# A nanobody against holo-[acyl-carrier-protein] synthase, variant by variant

The surface this nanobody covered on holo-[acyl-carrier-protein] synthase, from an unclassified Candidatus Omnitrophota bacterium, was mostly helical, with some strand and loop. It mixed hydrophobic side chains with many basic residues and a few acidic ones. All structures and binding outcomes here were predicted by computer, and none was measured in an assay.

Target sequence, possibly one domain of the protein: MKILQGIDLVKISRMEAAIKRGGKRFLERVFSKAERKYCSGKRMMFEHYAARFAAKEALIKATGIRLKKGQRLAEIEVRHEKTGKPFLSLTTAMRRAARLDARDRVELSIAHEREYAIANVVIVKPR

Starting nanobody: EVQLVESGGGVVQPGGSLRLSCVASRITSTLAVMAWYRQTPGNQRDWLATIMIFGDTYYADSVKGRFTVSRDNAKNTVYLQMNSLRPEDTALYYCRDDLHEYWGQGTLVTVSS

Computed backbone of the complex, before any changes:
């Protein structure tokens, strides 16, 4: 059994600045359509964008992926269960790049406060 | 903790060119959004250019057409090519992991006769 971890802390004001400078193209490269719909419907949208970015970074740190040309951060998607619990959904290509198979467990936790969003990813590989 | 080290600064005459480098080590992020800033004494750091991990670039109006940002992800390096330099480009130049609070130490560019 092998346990991988990643954590990332993002300043919400920096996410706001990045979105304002990069606009729609930045949003489409970094966030899925579903993530953008979710976050833009929130009163405090930049907290939610920052949290999703932190989650993607935490996964990358845990798995050691190096993103290549043609890959996008939007391929690492934060979704929610019916209960509201967040989880990560990756495209097939991104799962392959991260070396994640069906037996691997990927767990996500997110929090945010006024200035910062934080995400933690824990991966349990049964082998 | 990311460590960012800028280099390539120096003294150049007006109309000249310089290429700055920013090497990232102790990587704790994807470096998904990297940016260049500059600072003159007594002033805030001014944003110049942004480059995203997949190559998209954005420029401040003051440098658009003269400066080009690029990156080599295999080397964890971001570059700023500065052409047609002017005396007002004299400044300390910094790179930043723009979504985190990581700055380099800066590299000095002086444009003078």
């Amino acid at each position: 059994m092998k346990i991988l971890q990643g954590i990332d802390l993002v300043k919400i004001s920096r996410m706001e600045a990045a979105i304002k400078r990069g606009g729609k193209r930045f949003l489409e490269r970094v966030f899925s359509k579903a993530e953008r719909k979710y976050c833009s419907g929130k009163r405090m949208m930049f907290e939610h964008y920052a949290a999703r970015f932190a989650a993607k970074e935490a996964l990358i740190k845990a798995t050691g992926i190096r993103l290549k040309k043609g890959q996008r951060l939007a391929e690492i998607e934060v979704r929610h269960e019916k209960t509201g619990k967040p989880f990560l959904s990756l495209t097939t290509a991104m799962r392959r790049a991260a070396r994640l198979d069906a037996r691997d467990r990927v767990e996500l936790s997110i929090a945010h406060e006024r200035e910062y969003a934080i995400a933690n990813v824990v991966i349990v590989k049964p082998r | 903790e990311v460590q960012l080290v800028e280099s390539g600064g120096g003294v150049v005459q007006p109309g000249g060119s310089l290429r700055l480098s920013c090497v990232a080590s102790r990587i704790t992020s994807t470096l998904a959004v990297m940016a260049w800033y500059r600072q003159t004494p007594g002033n805030q750091r001014d944003w110049l250019a942004t480059i995203m991990i997949f190559g998209d670039t954005y420029y401040a109006d003051s440098v658009k057409g003269r400066f080009t940002v690029s990156r080599d992800n295999a080397k964890n390096t971001v570059y700023l090519q500065m052409n047609s330099l002017r005396p007002e480009d004299t400044a300390l130049y910094y790179c930043r992991d723009d979504l985190h609070e990581y700055w380099g130490q800066g590299t000095l560019v002086t444009v003078s006769s």

Numbering runs sequentially along each chain and follows no antibody scheme. Mutations were always in the binder, mainly in CDR1, CDR2 and CDR3, its three binding loops. Each variant was built from, and compared with, the current lead, meaning the best design up to that point.

## Variant 1

The first variant combined Asp56 to Ala in CDR2 with Leu99 to Gly in CDR3. It was predicted to bind far more weakly than the starting design and was dropped. Asp56 had formed a salt bridge with target Arg29, while Leu99 had rested against target Arg14, Met15 and Phe53. Removing both a charge pair and a hydrophobic contact may have been too much, as no reliable complex emerged.

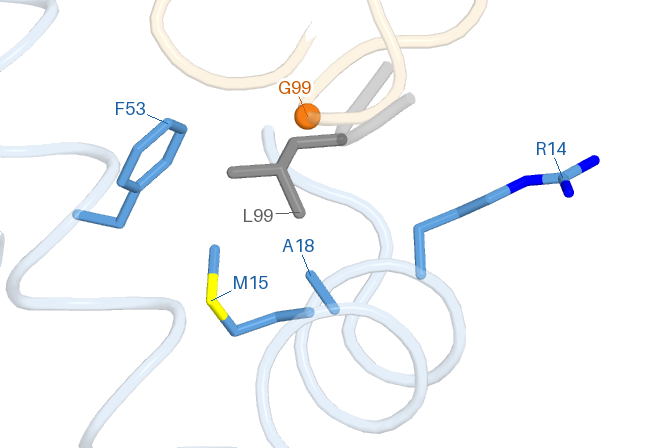
Leu99 to Gly beside target Arg14, Met15, Ala18 and Phe53, with the old side chain in gray, the new in orange and the target in blue. Dashes in these pictures mark polar contacts in a single prediction; the discussion ignores those that don't recur across predictions.

## Variant 2

Next came Phe54 to Tyr and Tyr58 to Phe, both in CDR2. They helped predicted binding, and this variant became the current lead. Phe54 had lain against target Leu67, Gln71 and Arg72. Tyr54 kept Arg72, reached Arg29 and hydrogen-bonded to the target's Leu73 backbone, so its hydroxyl may have anchored the ring. Phe58 kept target Gly22 and added Arg21, while binder Thr50 gained a hydrogen bond to Arg21. Neither mutation could be credited alone.

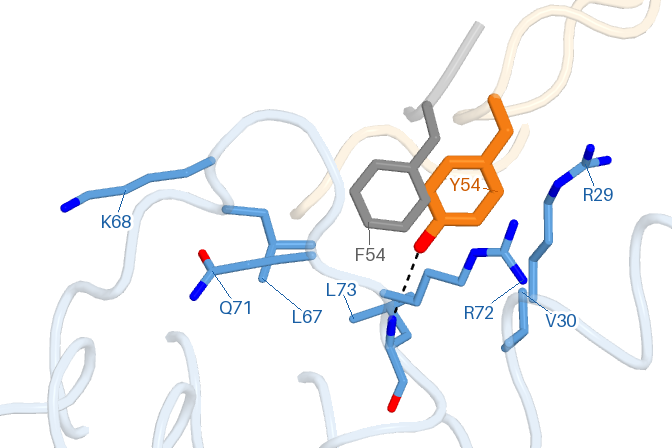
Phe54 to Tyr among target Arg29, Leu67, Gln71, Arg72 and Leu73.

## Variant 3

Tyr54 to Trp with Leu99 to Val made predicted binding weaker, so the lead stood. Trp54 touched target Arg29 and Val30 but lost Arg72 and the bond to the Leu73 backbone. The shorter Val99 kept target Met15 and Phe53, trading Arg14 for Val10. Both stayed hydrophobic, which suggests that shape or hydrogen bonding also mattered.

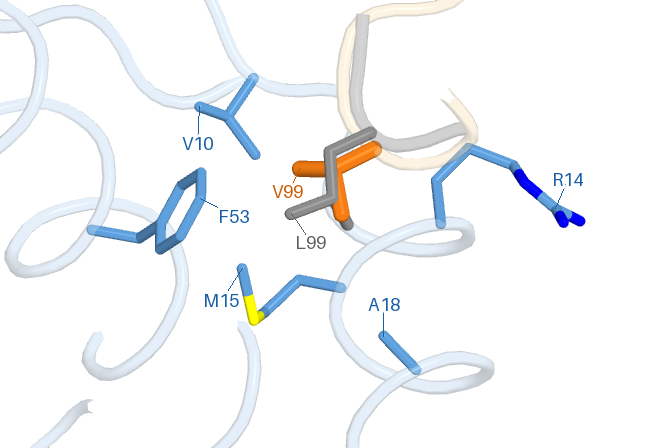
Leu99 to Val near target Val10, Arg14, Met15 and Phe53.

## Variant 4

For the variant with Phe58 to Tyr and Asp98 to Val, predicted affinity fell, and neither mutation was kept. Tyr58 gained a hydrogen bond to the target's Arg21 backbone. In CDR3, Asp98 had held target Arg14 by a salt bridge and a backbone hydrogen bond, whereas Val98 only grazed it. Binder Glu101 also lost its salt bridge to target Lys11. These polar losses probably outweighed the gain.

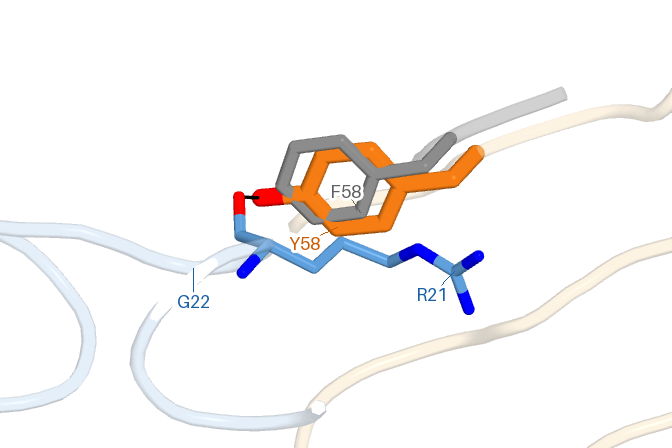
Phe58 to Tyr beside target Arg21 and Gly22.

## Variant 5

Val33 to Thr, Phe58 to Tyr, Leu99 to Phe and His100 to Asp were evaluated together. This binder was expected to bind far more weakly than the current lead, which remained. It could not be placed reliably on the target. Val33, in CDR1, had touched target Phe26, and His100, in CDR3, had sat against target Asp8 and Glu57. Putting another acid there could have caused repulsion, though the other mutations may have contributed.

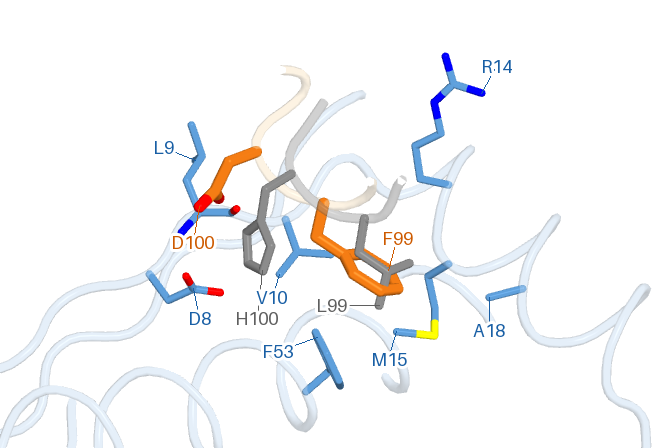
Leu99 to Phe and His100 to Asp near target Asp8, Val10, Met15 and Phe53.

## Variant 6

Consider Thr28 to Gln in CDR1 with His100 to Arg. The pair hurt predicted binding and was discarded. Gln28 only brushed target Lys61, which Thr28 had leaned on. Arg100 replaced histidine's hydrogen bond to target Asp8 with a salt bridge and bonded to the Leu9 backbone, but also approached the positive Lys61. A long cation can meet a like charge while reaching an opposite one, which may have been the cost here.

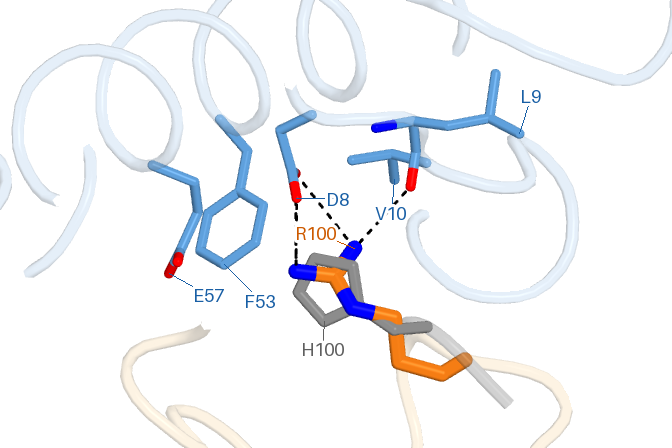
His100 to Arg near target Asp8, Leu9 and Glu57.

## Variant 7

Ala32 to Leu, Val33 to Ala, Tyr54 to Phe and Phe58 to Tyr made computed binding weaker, leaving the lead unchanged. The binder shifted on the target. In CDR1, Leu32 spread beyond target Phe53 to Glu57, Ile60 and Leu73, while Ala33 lost Phe26. Phe54 returned to the target's Leu67 loop without a hydrogen bond, and Tyr58 left target Arg21. The broader contacts at position 32 apparently did not offset these changes.

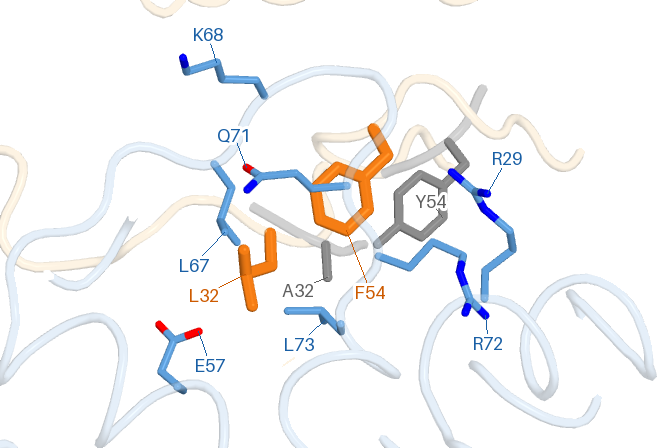
Tyr54 to Phe and Ala32 to Leu with target Glu57, Leu67, Arg72 and Leu73.

## Variant 8

With Phe58 to Leu and Leu99 to Asp, predicted affinity fell sharply, and the lead was retained. No dependable binding position was found. Phe58 had covered target Arg21 and Gly22, but the likelier problem was a carboxylate where leucine had met target Met15 and Phe53. Stripping water from a charge in hydrophobic surroundings is costly.

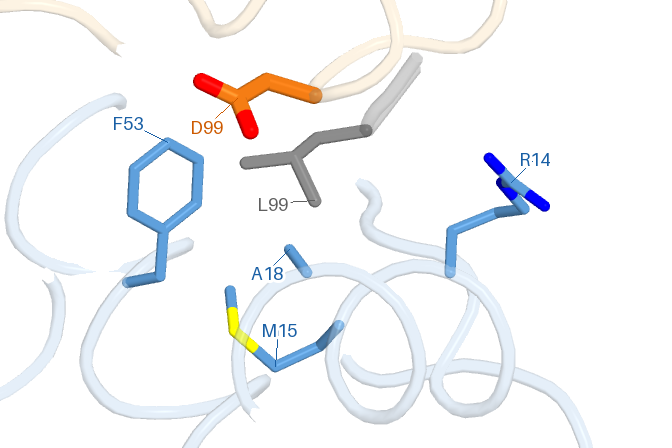
Leu99 to Asp, laid onto the earlier design's pose, beside target Arg14, Met15 and Phe53.

## Variant 9

Thr30 to Ser in CDR1 was evaluated with His100 to Tyr. This binder was predicted to bind about as strongly as the current lead and did not replace it. Ser30 preserved threonine's hydrogen bonds to target Glu57. Tyr100 still hydrogen-bonded to target Asp8 and exchanged contact with Glu57 for Val10 and Phe53. Keeping the same polar partners may explain the tie.

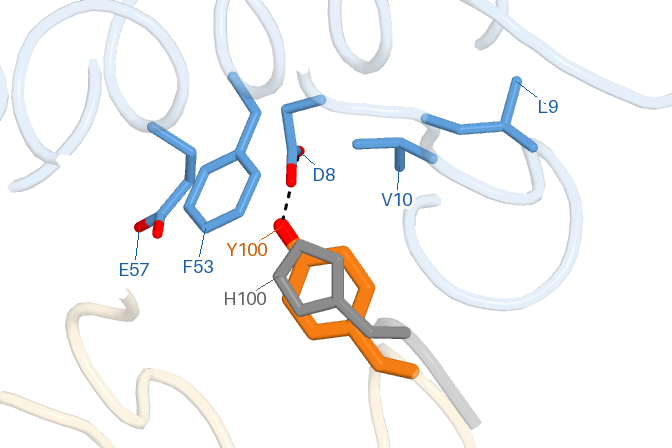
His100 to Tyr near target Asp8, Val10, Phe53 and Glu57.

## Variant 10

Next were Val33 to Trp and, in CDR3, Arg96 to Glu. They hurt modelled binding and were set aside. Trp33 added target Ala18 to the contact with Phe26, and Glu96 turned a like-charge encounter with target Arg14 into a salt bridge. Both looked favorable. Binder Thr50 lost target Arg21 and Thr28 lost target Lys61, but the contacts did not clearly explain the result.

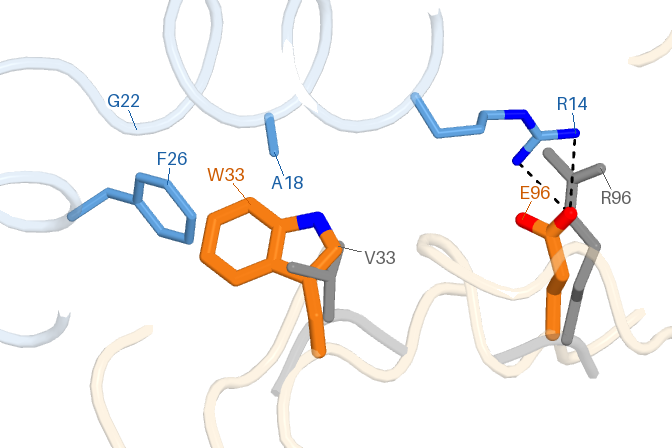
Val33 to Trp and Arg96 to Glu near target Arg14, Ala18 and Phe26.

## Variant 11

His100 to Asp with Glu101 to Asp made predicted binding much weaker, and neither was carried forward. Asp100 lost the hydrogen bond to target Asp8 and placed its negative charge near both Asp8 and Glu57. Asp101, a carbon shorter than glutamate, gave up target Lys11 and Arg14. Repulsion alongside a lost salt bridge plausibly explained the drop.

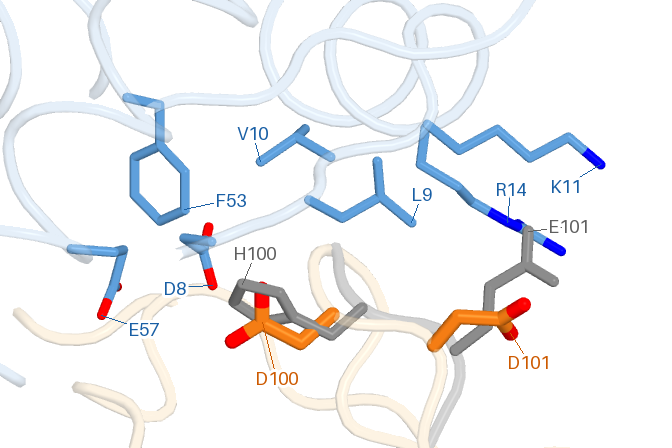
His100 to Asp and Glu101 to Asp with target Asp8, Lys11, Arg14 and Glu57.

## Variant 12

For the variant with Ala32 to Leu, Val33 to Ser, Asp56 to Asn and Phe58 to Asn, expected affinity fell steeply, so the lead stayed. Leu32 reached target Phe26 and Val30, but Ser33 made no lasting contact. Asn56 swapped the lead's salt bridge to target Arg25 for a bond to the Gly22 backbone, and Asn58 kept only target Arg21. Binder Tyr54 also lost its bond to target Leu73, so the cost was probably shared.

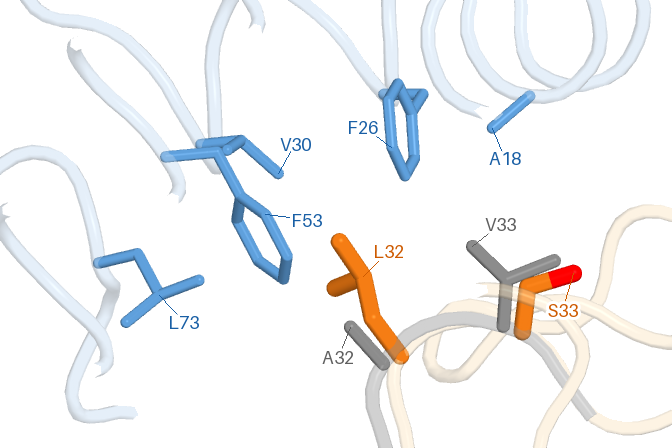
Ala32 to Leu and Val33 to Ser near target Phe26, Val30 and Phe53.

## Variant 13

Thr50 to Ile and Met52 to Leu, both in CDR2, were evaluated next. This binder was predicted to bind more weakly than the current lead and was dropped. Ile50 lacked the hydroxyl that had bonded to target Arg21 and made no stable contact. Leu52 kept target Phe26 but traded Arg21 for Arg29. The branched replacements may have fitted less well around Arg21.

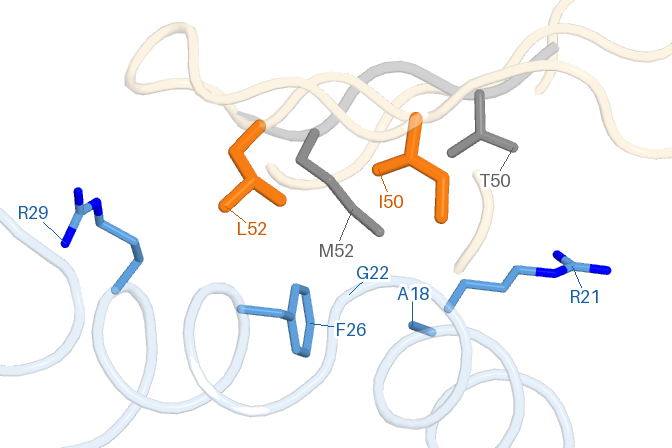
Met52 to Leu and Thr50 to Ile beside target Arg21, Phe26 and Arg29.

## Variant 14

Consider Ser29 to Leu in CDR1, Thr50 to Met, Tyr54 to Arg and Asp98 to Asn. Together they badly hurt predicted binding, and none was kept. With no trustworthy complex, only the old contacts offered clues. Ser29 had scarcely met target Glu57, but the other mutations removed Thr50's hydroxyl from target Arg21, neutralized the partner of target Arg14 and put a cation where Tyr54 had met target Arg29 and Arg72. Those charge changes probably suited this basic surface poorly.

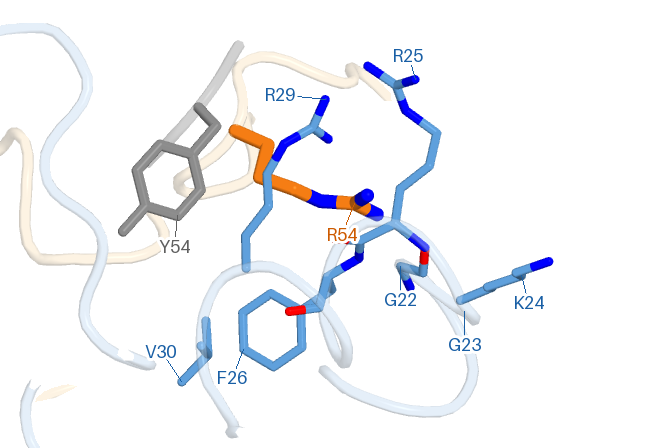
Tyr54 to Arg, laid onto the earlier design's pose, near target Arg25, Phe26, Arg29 and Val30.

## Variant 15

Tyr54 to Gln with Asp56 to Tyr made computed binding weaker, and the lead held. Gln54 touched only target Gln71, giving up Arg29, Arg72 and the Leu73 backbone. Tyr56 lay against target Arg29 in place of the salt bridge to Arg25. A ring at position 56 seemingly could not stand in for the one at 54.

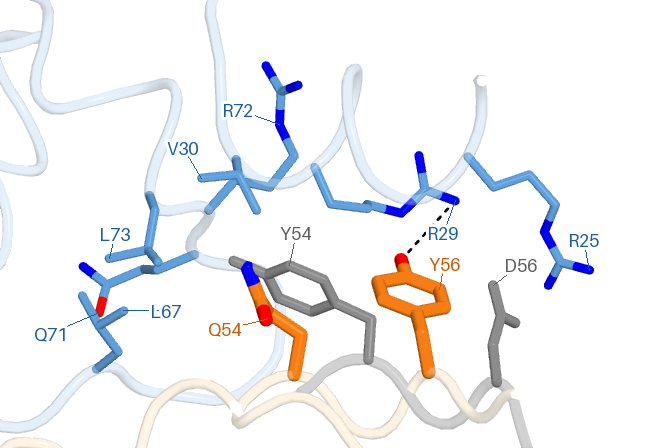
Tyr54 to Gln and Asp56 to Tyr among target Arg25, Arg29, Gln71 and Arg72.

## Variant 16

With Tyr54 to Phe, Asp56 to Leu, Phe58 to Tyr and His100 to Arg, predicted affinity fell a long way, and the variant was discarded. Phe54 again lacked the bond to target Leu73, and Leu56 left target Arg25 for Arg29. Tyr58 bonded to the target backbone at Gly22 and Phe26. Arg100 once more paired with target Asp8 while nearing Lys61. Several small penalties may have accumulated.

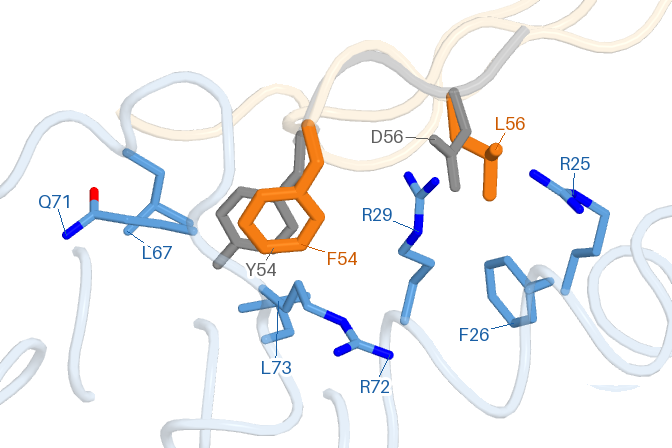
Tyr54 to Phe and Asp56 to Leu, with the old binder laid onto the new pose, near target Arg25, Arg29, Arg72 and Leu73.

## Variant 17

Asp98 to Asn was evaluated with Leu99 to Phe. This binder was expected to bind far more weakly than the current lead and went no further. Asn98 kept the backbone hydrogen bond to target Arg14 but lost the salt bridge. Phe99 extended leucine's contacts to target Val10, Ala18 and Phe26. Touching more residues need not mean fitting better: the lost charge, a crowding ring or both could have been responsible.

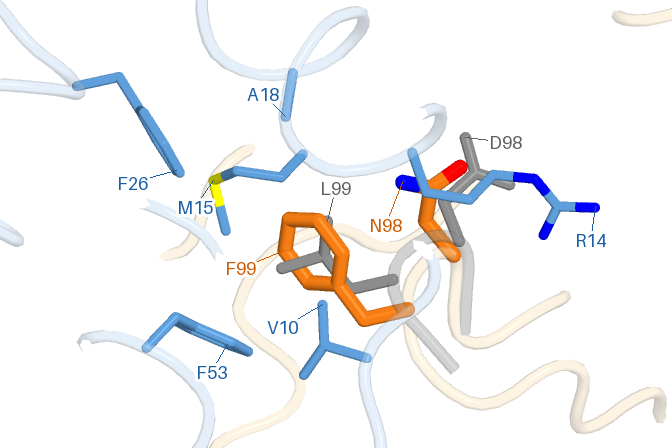
Leu99 to Phe and Asp98 to Asn among target Arg14, Met15, Phe26 and Phe53.

## Variant 18

Next came Ser29 to Tyr, Val33 to Trp, Asp56 to Gln and Leu99 to Met. They helped predicted binding, and all entered the new current lead. Tyr29 lay against target Glu57 and Lys61. Trp33 left target Phe26 to cover Arg14, Ala17, Ala18 and Arg21, a different placement from variant 10. Gln56 gave up the salt bridge to target Arg25 but bonded to the Gly22 backbone. Flexible Met99 kept leucine's partners and added target Ala18. Fuller coverage of this helix may have helped, although no mutation was isolated.

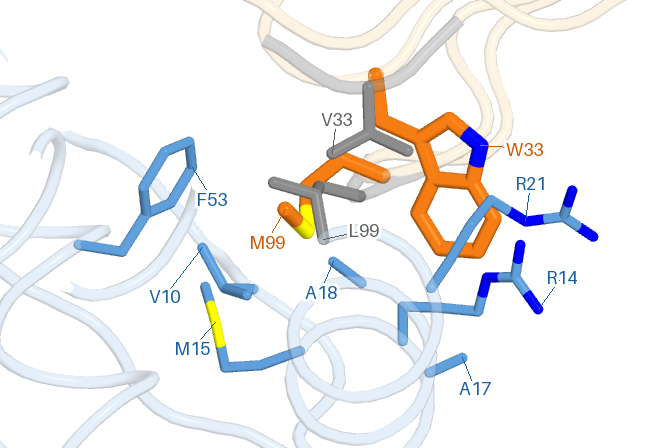
Leu99 to Met and Val33 to Trp against target Arg14, Met15, Ala18, Arg21 and Phe53.

## Variant 19

Tyr29 to Ser with Phe58 to Pro made predicted binding stronger, and this variant became the current lead. The restored Ser29 hydrogen-bonded to target Glu57, replacing the ring's contacts. Pro58 only skimmed target Arg21, and binder Gln56 lost its bond to target Gly22. Meanwhile, binder Thr28 gained target Ile60, and framework Ala74 made a backbone hydrogen bond to target Arg66. Proline may have helped settle CDR2, but the contacts alone did not establish a cause.

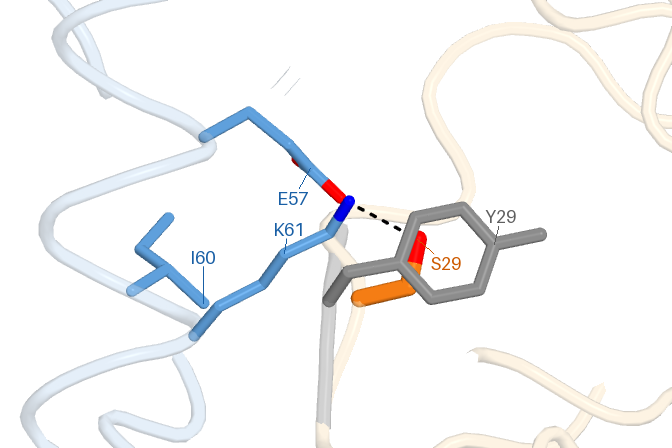
Tyr29 to Ser near target Glu57, Ile60 and Lys61.

## The resulting design

Variant 19 was the best overall, with a confidently modelled interface and far stronger predicted binding than the start. Its net mutations were Val33 to Trp, Phe54 to Tyr, Asp56 to Gln, Tyr58 to Pro and Leu99 to Met.

Final nanobody: EVQLVESGGGVVQPGGSLRLSCVASRITSTLAWMAWYRQTPGNQRDWLATIMIYGQTPYADSVKGRFTVSRDNAKNTVYLQMNSLRPEDTALYYCRDDMHEYWGQGTLVTVSS

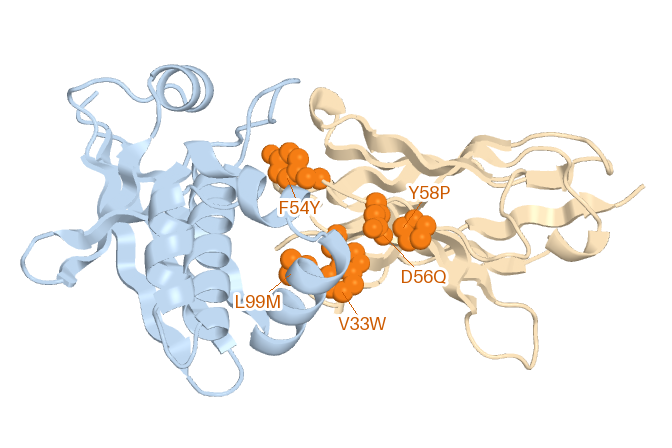
The whole final complex, with the target in pale blue, the binder in pale orange and side chains that differ from the start as orange spheres.

## What this target wants from a binder

Every variant combined mutations, so these preferences are inferences. The predictions favored a flexible hydrophobic side chain at binder position 99, methionine or leucine, against target Met15 and Phe53. Binder Trp33 and Met52 covered the neighboring surface around target Ala18 and Arg21, although Trp33 helped, if at all, only in some combinations. At binder position 54 they favored tyrosine, whose ring can lie against arginines while its hydroxyl reaches the target backbone near Leu73.

Among polar contacts, they favored small hydroxyl residues at binder positions 29 and 30 for target Glu57, and an uncharged hydrogen-bonding ring, histidine or tyrosine, at 100 for target Asp8. Binder Asp98 and Glu101 suited target Arg14 and Lys11. Position 56 did not require a charge, nor 58 an aromatic ring.

The predictions disfavored variants with glycine, valine, aspartate or phenylalanine at binder position 99, aspartate or arginine at 100, leucine at 32, or any tested replacement of Tyr54 or Asp98. An added salt bridge or a wider set of contacts was not enough, by itself, to improve predicted binding.